# Reading a minibinder's interface with UTP--glucose-1-phosphate uridylyltransferase

The starting design is a 72-residue minibinder that lays its fourth strand alongside a strand of the target, bacterial UTP--glucose-1-phosphate uridylyltransferase. All structures and effects here are computed, and none has been confirmed by experiment.

Target sequence: LVRSIKPSHVDCFYVRQPEALGLGHAVMCAEKLVGDNPFAVILADDLLYGTPPVMTQMIEVFDHYHSSVIGVEEIPAEETRSYGIVDGKEWEDSIIKMSGIVEKPEPSVAPSNLGVVGRYVLKPRIFEHLRALKPGAGGELQLTDAIQSLLADEQVLAYKYHGTRFDCGSKLGYLKATVEFA

Starting binder: HDSDRRRITVTVEIDEDGRVTVEARAPDARVIIPIKVIPNVLIFYIDPRNRIVRILAIDKDGNQYPYRIRLN

In silico complex, binder last:
């Protein structure tokens, strides 16, 4: 019976991207697929390992609070130029109620050492905020800028995942997302 | 119980070559598909009511590859 649904229920087609416009644009392209529903975003080259899987941890937070959840980790303070950095107050162990997010700040003005990693669970209101953005000086739509804008309208949580990050030199990637609905 | 019957688990596995396989599983159905490209970004959404998993795979050049998995 499992075989009987595979071929007829899998559609694939190619869409040529007109320009490389960054992660914000990639997310915006998903609106037609996602509609008015929550969705998950995974950067495949950002290898995070945890038990349970990092995305599973984040979806449990989403199921509990019904707020968008941004994956973060504590990073060395000198490395804030390489990450989106969240600002907020720890609400519960590992969960931060966000008040802001800043893209790649200088260490001297970074609001925290909590750097965004490539895992997101997002509610669809993010699309309004992506559409309202103007591309930055480099022509990119930044997802972090849309998240900053979203904070005026609704709660966003950052989650300090339990697990290990492999650097880009490691080929042992394992990615697992589990979504459970009641 | 009824909540257990509606549970859809999506597992995304990346092998050593960067190839991605997605498994969608419910108590009464299991579908496994390969993603035909090496993705940079994966975006997915689960519609448990209609038992559909939607995936947008985006490669490093920005090309988009949508997938739809229907369970049942």
């Amino acid at each position: 019976l499992v075989r009987s649904i595979k071929p007829s229920h899998v559609d694939c087609f190619y869409v040529r991207q007109p320009e490389a416009l960054g992660l914000g644009h990639a997310v915006m392209c998903a609106e037609k697929l996602v509609g008015d529903n929550p969705f998950a975003v995974i950067l495949a080259d950002d290898l995070l390992y945890g038990t349970p899987p990092v995305m599973t941890q984040m979806i449990e937070v989403f199921d509990h609070y019904h707020s968008s959840v941004i994956g973060v980790e504590e990073i060395p303070a000198e490395e804030t130029r390489s990450y989106g950095i969240v600002d907020g107050k720890e609400w519960e162990d590992s969960i931060i109620k966000m008040s802001g997010i800043v893209e790649k700040p200088e260490p001297s003005v970074a609001p925290s050492n909590l750097g965004v990693v490539g895992r997101y669970v997002l509610k669809p209101r993010i699309f309004e905020h992506l559409r309202a953005l103007k591309p930055g000086a480099g022509g990119e739509l930044q997802l972090t800028d849309a998240i900053q804008s979203l904070l005026a309208d609704e709660q966003v949580l950052a989650y300090k995942y339990h697990g290990t990050r492999f650097d880009c030199g490691s080929k042992l990637g394992y990615l697992k997302a589990t979504v459970e609905f009641a | 119980h009824d909540s257990d019957r509606r549970r859809i688990t999506v597992t995304v596995e990346i092998d050593e070559d960067g190839r991605v396989t997605v498994e969608a599983r419910a108590p009464d159905a299991r579908v496994i598909i390969p993603i035909k490209v090496i993705p940079n970004v994966l975006i997915f959404y689960i519609d448990p009511r209609n038992r559909i998993v939607r995936i947008l795979a985006i490669d490093k050049d920005g090309n988009q590859y949508p997938y739809r998995i229907r369970l049942n």

Binder N40, L42 and F44 form backbone hydrogen bonds with target A44, I42 and A40. On one side, binder strand 5 covers the helix bearing target A26, A30 and L33, and strand 6 follows the target's N-terminal stretch. On the other, strand 1 meets its C-terminal stretch. Each design is compared with the template, the best design so far. Edits always name binder residues.

## Strand 1 and the loops

V12->K is predicted to impair binding severely. The valine only grazes target L175, K176 and A177, yet with lysine the model cannot place the binder reliably. A long, charged side chain may be hard to house in this largely nonpolar spot.

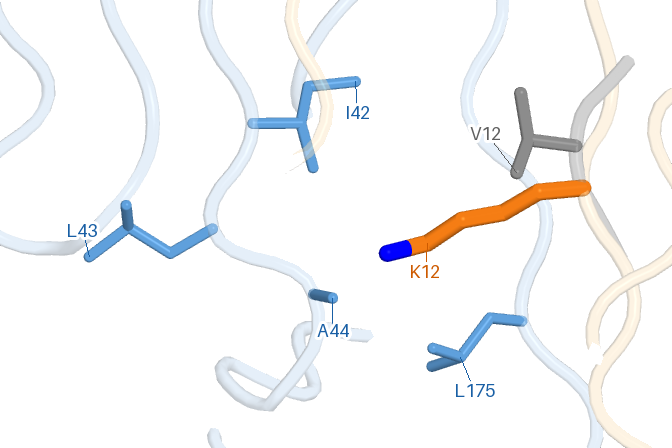
V12->K near target I42, L43, A44 and L175, with the old side chain gray, the new one orange and target residues blue. Throughout, dashed lines are the polar contacts of just the one model drawn; the description keeps to bonds found in a majority of the models.

R7->N with P48->T leaves predicted binding essentially unchanged. Position 7 gives up its salt bridge to target E180, while threonine 48 rests more fully against target F181 than proline did. Either the changes offset each other or neither matters much.

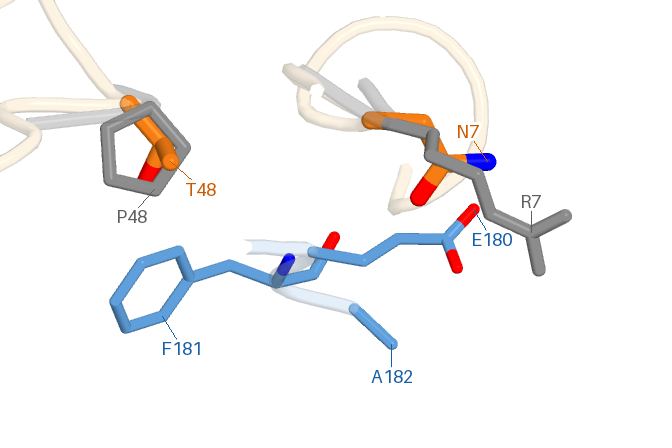
R7->N and P48->T beside target E180, F181 and A182.

## The central strands and their flanks

Together, I43->F and L56->Y are predicted to impair binding sharply. In the template, I43 nestles among target V27, A30, F39 and V41, with L56 against target C29 and A30. The variant has no dependable placement. Two aromatic rings may overcrowd this patch, though the blame cannot be divided.

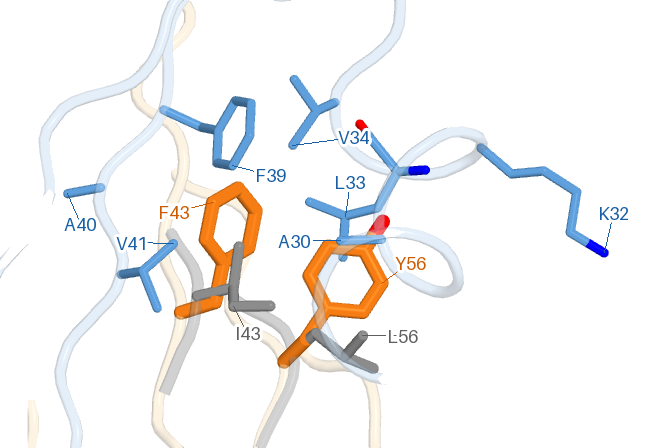
I43->F and L56->Y, overlaid on the template's pose, near target A30, L33, F39 and V41.

A large predicted impairment also follows R30->L with L71->E. Neither original residue keeps a regular contact with the target, yet the binding arrangement becomes uncertain. The contacts do not explain this.

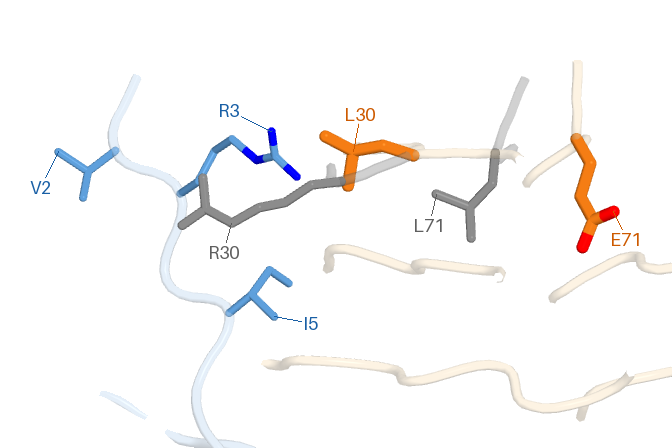
R30->L and L71->E, shown with target V2, R3 and I5.

Y65->G is predicted to impair binding. The tyrosine leans on target Y14, whereas glycine offers just a backbone hydrogen bond to target F13. Binder Y45 and P66 gain contacts with target L33, and binder Q64 loses target C29. The gains apparently cannot make up for a missing ring and a more flexible strand.

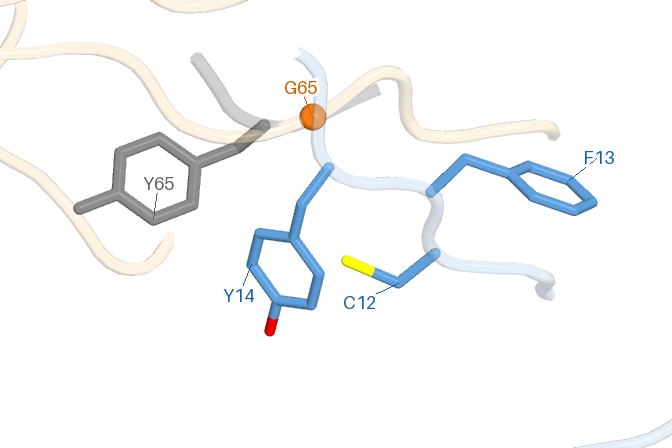
Y65->G alongside target C12, F13 and Y14.

With L56->Q, the prediction is again impaired binding. Leucine sits against target C29 and A30, but glutamine only brushes them and target L33, and the binder shifts. A polar amide probably suits this hydrophobic helix face poorly.

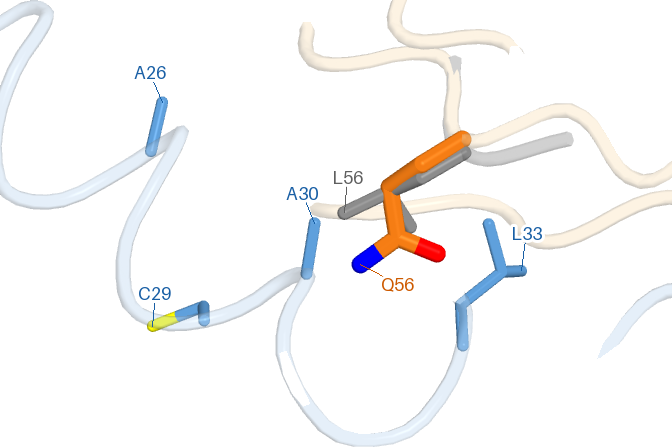
L56->Q facing target A26, C29, A30 and L33.

## The outer strands

I14->E is predicted to impair binding. Isoleucine contacts target A44 and L175, while glutamate makes only glancing contact with target L47 and Y174. The binder moves, and its I43 loses target V41. The nearby target D45 may repel the new negative charge.

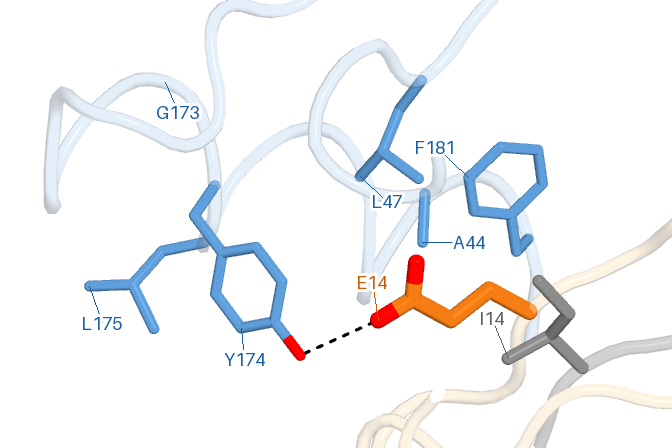
I14->E among target A44, L47, Y174 and L175.

N63->R makes no appreciable difference to predicted binding. The asparagine's hydrogen bond and packing with target Y14 disappear, and arginine finds no lasting partner. Meanwhile, binder V10 and V12 gain backbone bonds to target A177 and L175. The asparagine's contacts seem replaceable.

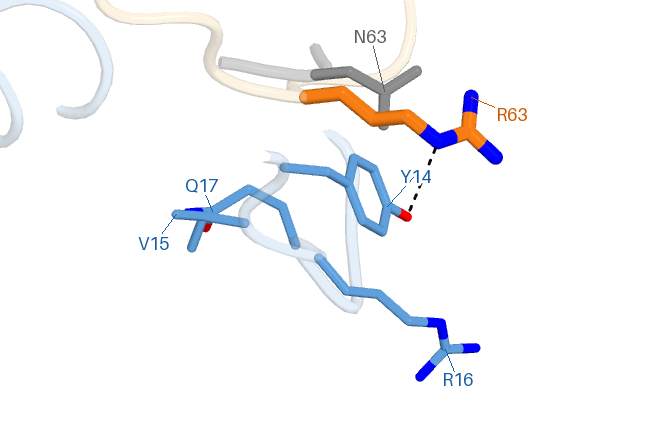
N63->R near target Y14, V15, R16 and Q17.

I14->K is predicted to improve binding greatly. In place of isoleucine's nonpolar contacts, lysine forms a salt bridge with target D45, donates a hydrogen bond to the backbone of target A44 and lies against target L47. Binder T11 loses target K176, and binder N63 its hydrogen bond to target Y14. Since glutamate had the opposite effect, charge complementarity is the likely explanation. This design becomes the template, carrying K14 forward.

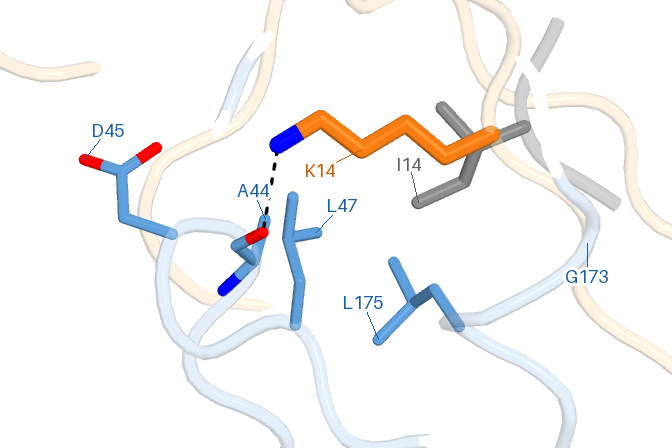
I14->K with target A44, D45, L47 and L175.

## Along strands 4 and 5

Combining I46->F and P48->M is predicted to impair binding heavily. Phenylalanine keeps target V179 and adds F181, while methionine keeps target F181 and adds A182. However, binder F44 loses target A40 and binder L56 loses target C29. Extra bulk at the edge may unsettle the center.

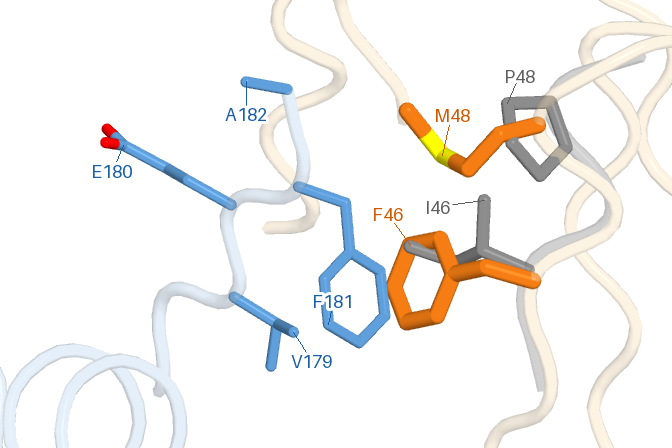
I46->F and P48->M next to target V179, F181 and A182.

The pair E16->D and L56->M is predicted to impair binding. Position 16 trades a faint contact with target S170 for one with G173, and position 56 leaves target C29 and A30 for L33. Strand 1 gains contacts, but binder F44 loses target A40. The result fits a preference for leucine at 56, without isolating it.

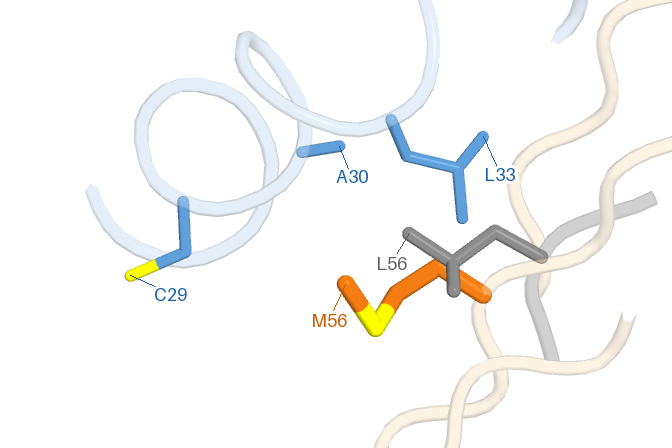
L56->M opposite target C29, A30 and L33.

L42->M, though conservative, is predicted to impair binding. The backbone bond to target I42 survives, but binder F44 once more loses its packing against target A40. Perhaps branched leucine seats the strand better than flexible methionine.

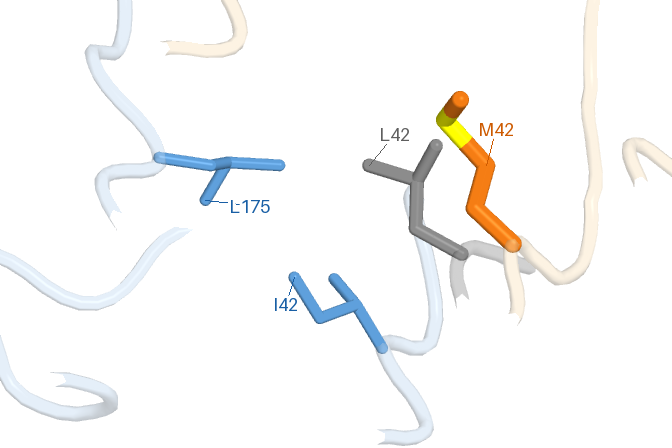
L42->M near target I42 and L175.

N40->W with F44->Y is predicted to improve binding. Tryptophan retains the backbone bond to target A44 and spreads its ring over target G22, L23 and A26. Tyrosine keeps the backbone bond and packing with target A40 but lets go of target I42. As the binder shifts, its V12 picks up target I42 and its Y45 adds target L33 and F39. Greater nonpolar burial is a plausible cause, although neither edit is tested alone. Both join K14 in the new template.

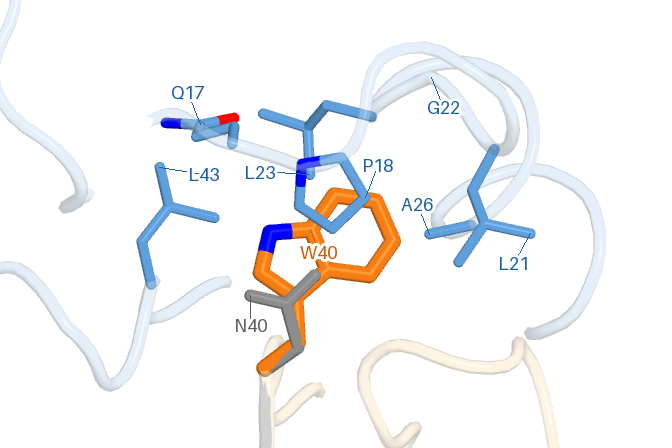
N40->W near target G22, L23 and A26, with the previous binder overlaid on the new pose.

## The rim of the interface

For T11->M with K60->W, predicted binding is badly impaired. In the template, T11 has no persistent target contact and K60 just skims target P18. The variant cannot be positioned with confidence, and these sparse contacts do not say why.

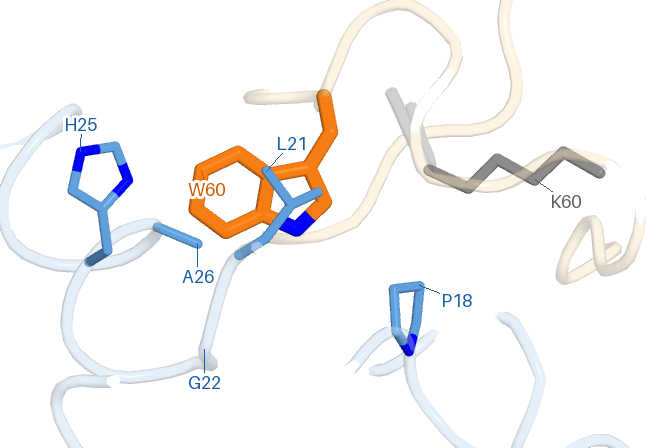
K60->W, overlaid on the template's pose, near target P18, L21, G22 and H25.

Y45->R with K60->W is also predicted to impair binding strongly. Arginine still meets target V34 and N37 and hydrogen-bonds to the backbone of target L33, but lacks tyrosine's packing against L33 and F39. Tryptophan only grazes target Q17. The binder shifts, and its V12 loses target I42. Losing the tyrosine ring may be costly, but K60->W is common to both of these designs and is also a suspect.

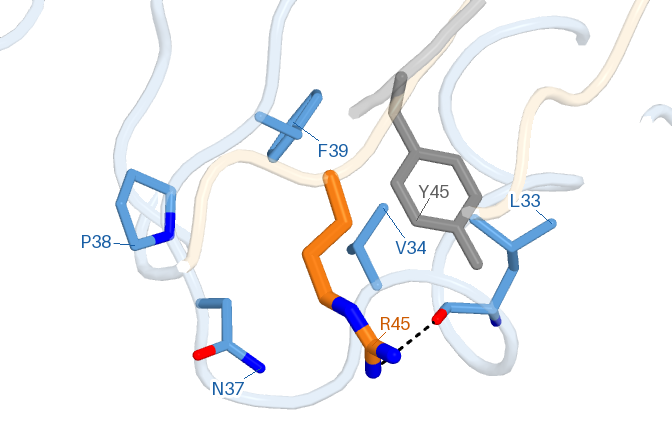
Y45->R near target L33, V34, N37 and F39, with the template binder overlaid on the new pose.

T9->K has a neutral predicted effect on binding. In this pose neither residue holds a contact with the target, which probably explains the tolerance.

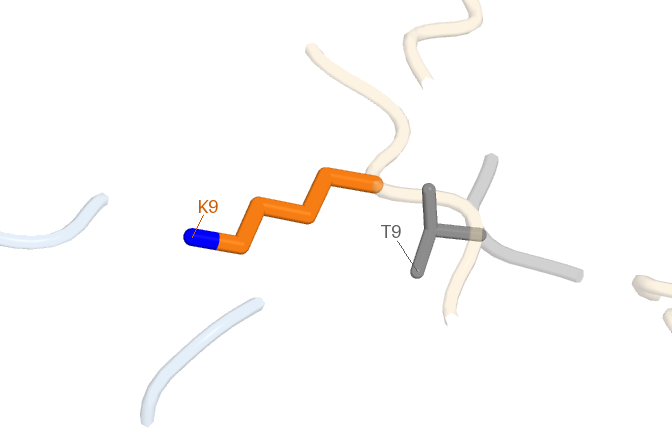
T9->K, with no target residue close enough to draw.

## The whole interface

The best design carries I14->K, N40->W and F44->Y. It is predicted to bind far better than the start, with a confidently modelled interface. In it, binder R7 forms its salt bridge with target D63.

Final binder: HDSDRRRITVTVEKDEDGRVTVEARAPDARVIIPIKVIPWVLIYYIDPRNRIVRILAIDKDGNQYPYRIRLN

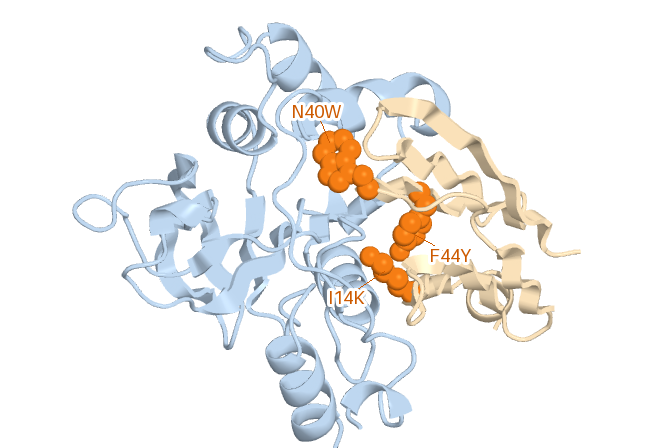
The final complex, with the target pale blue, the binder pale orange and side chains that differ from the start as orange spheres.

The predictions favor a binder whose positions 40, 42 and 44 pair with the backbone of target A44, I42 and A40, surrounded by well-fitted hydrophobic side chains. Binder V41 and I43 cover target L23, V27, F39 and V41, while L56 and I58 cover target A30 and A26. Leucine is preferred at 42 and 56, and valine over lysine at 12. The favored aromatics are W40 and Y44 as a pair, Y45 near target L33 and F39, and tyrosine rather than glycine at 65. The clearest single gain comes from a positive charge at 14, facing target D45.

The predictions argue against an acid at 14, a charge at 12 and a polar amide at 56. They also disfavor added bulk at 43 with 56 or at 46 with 48, both combinations containing W60, and the pairing of L30 with E71. Positions 7, 9 and 63 appear more forgiving.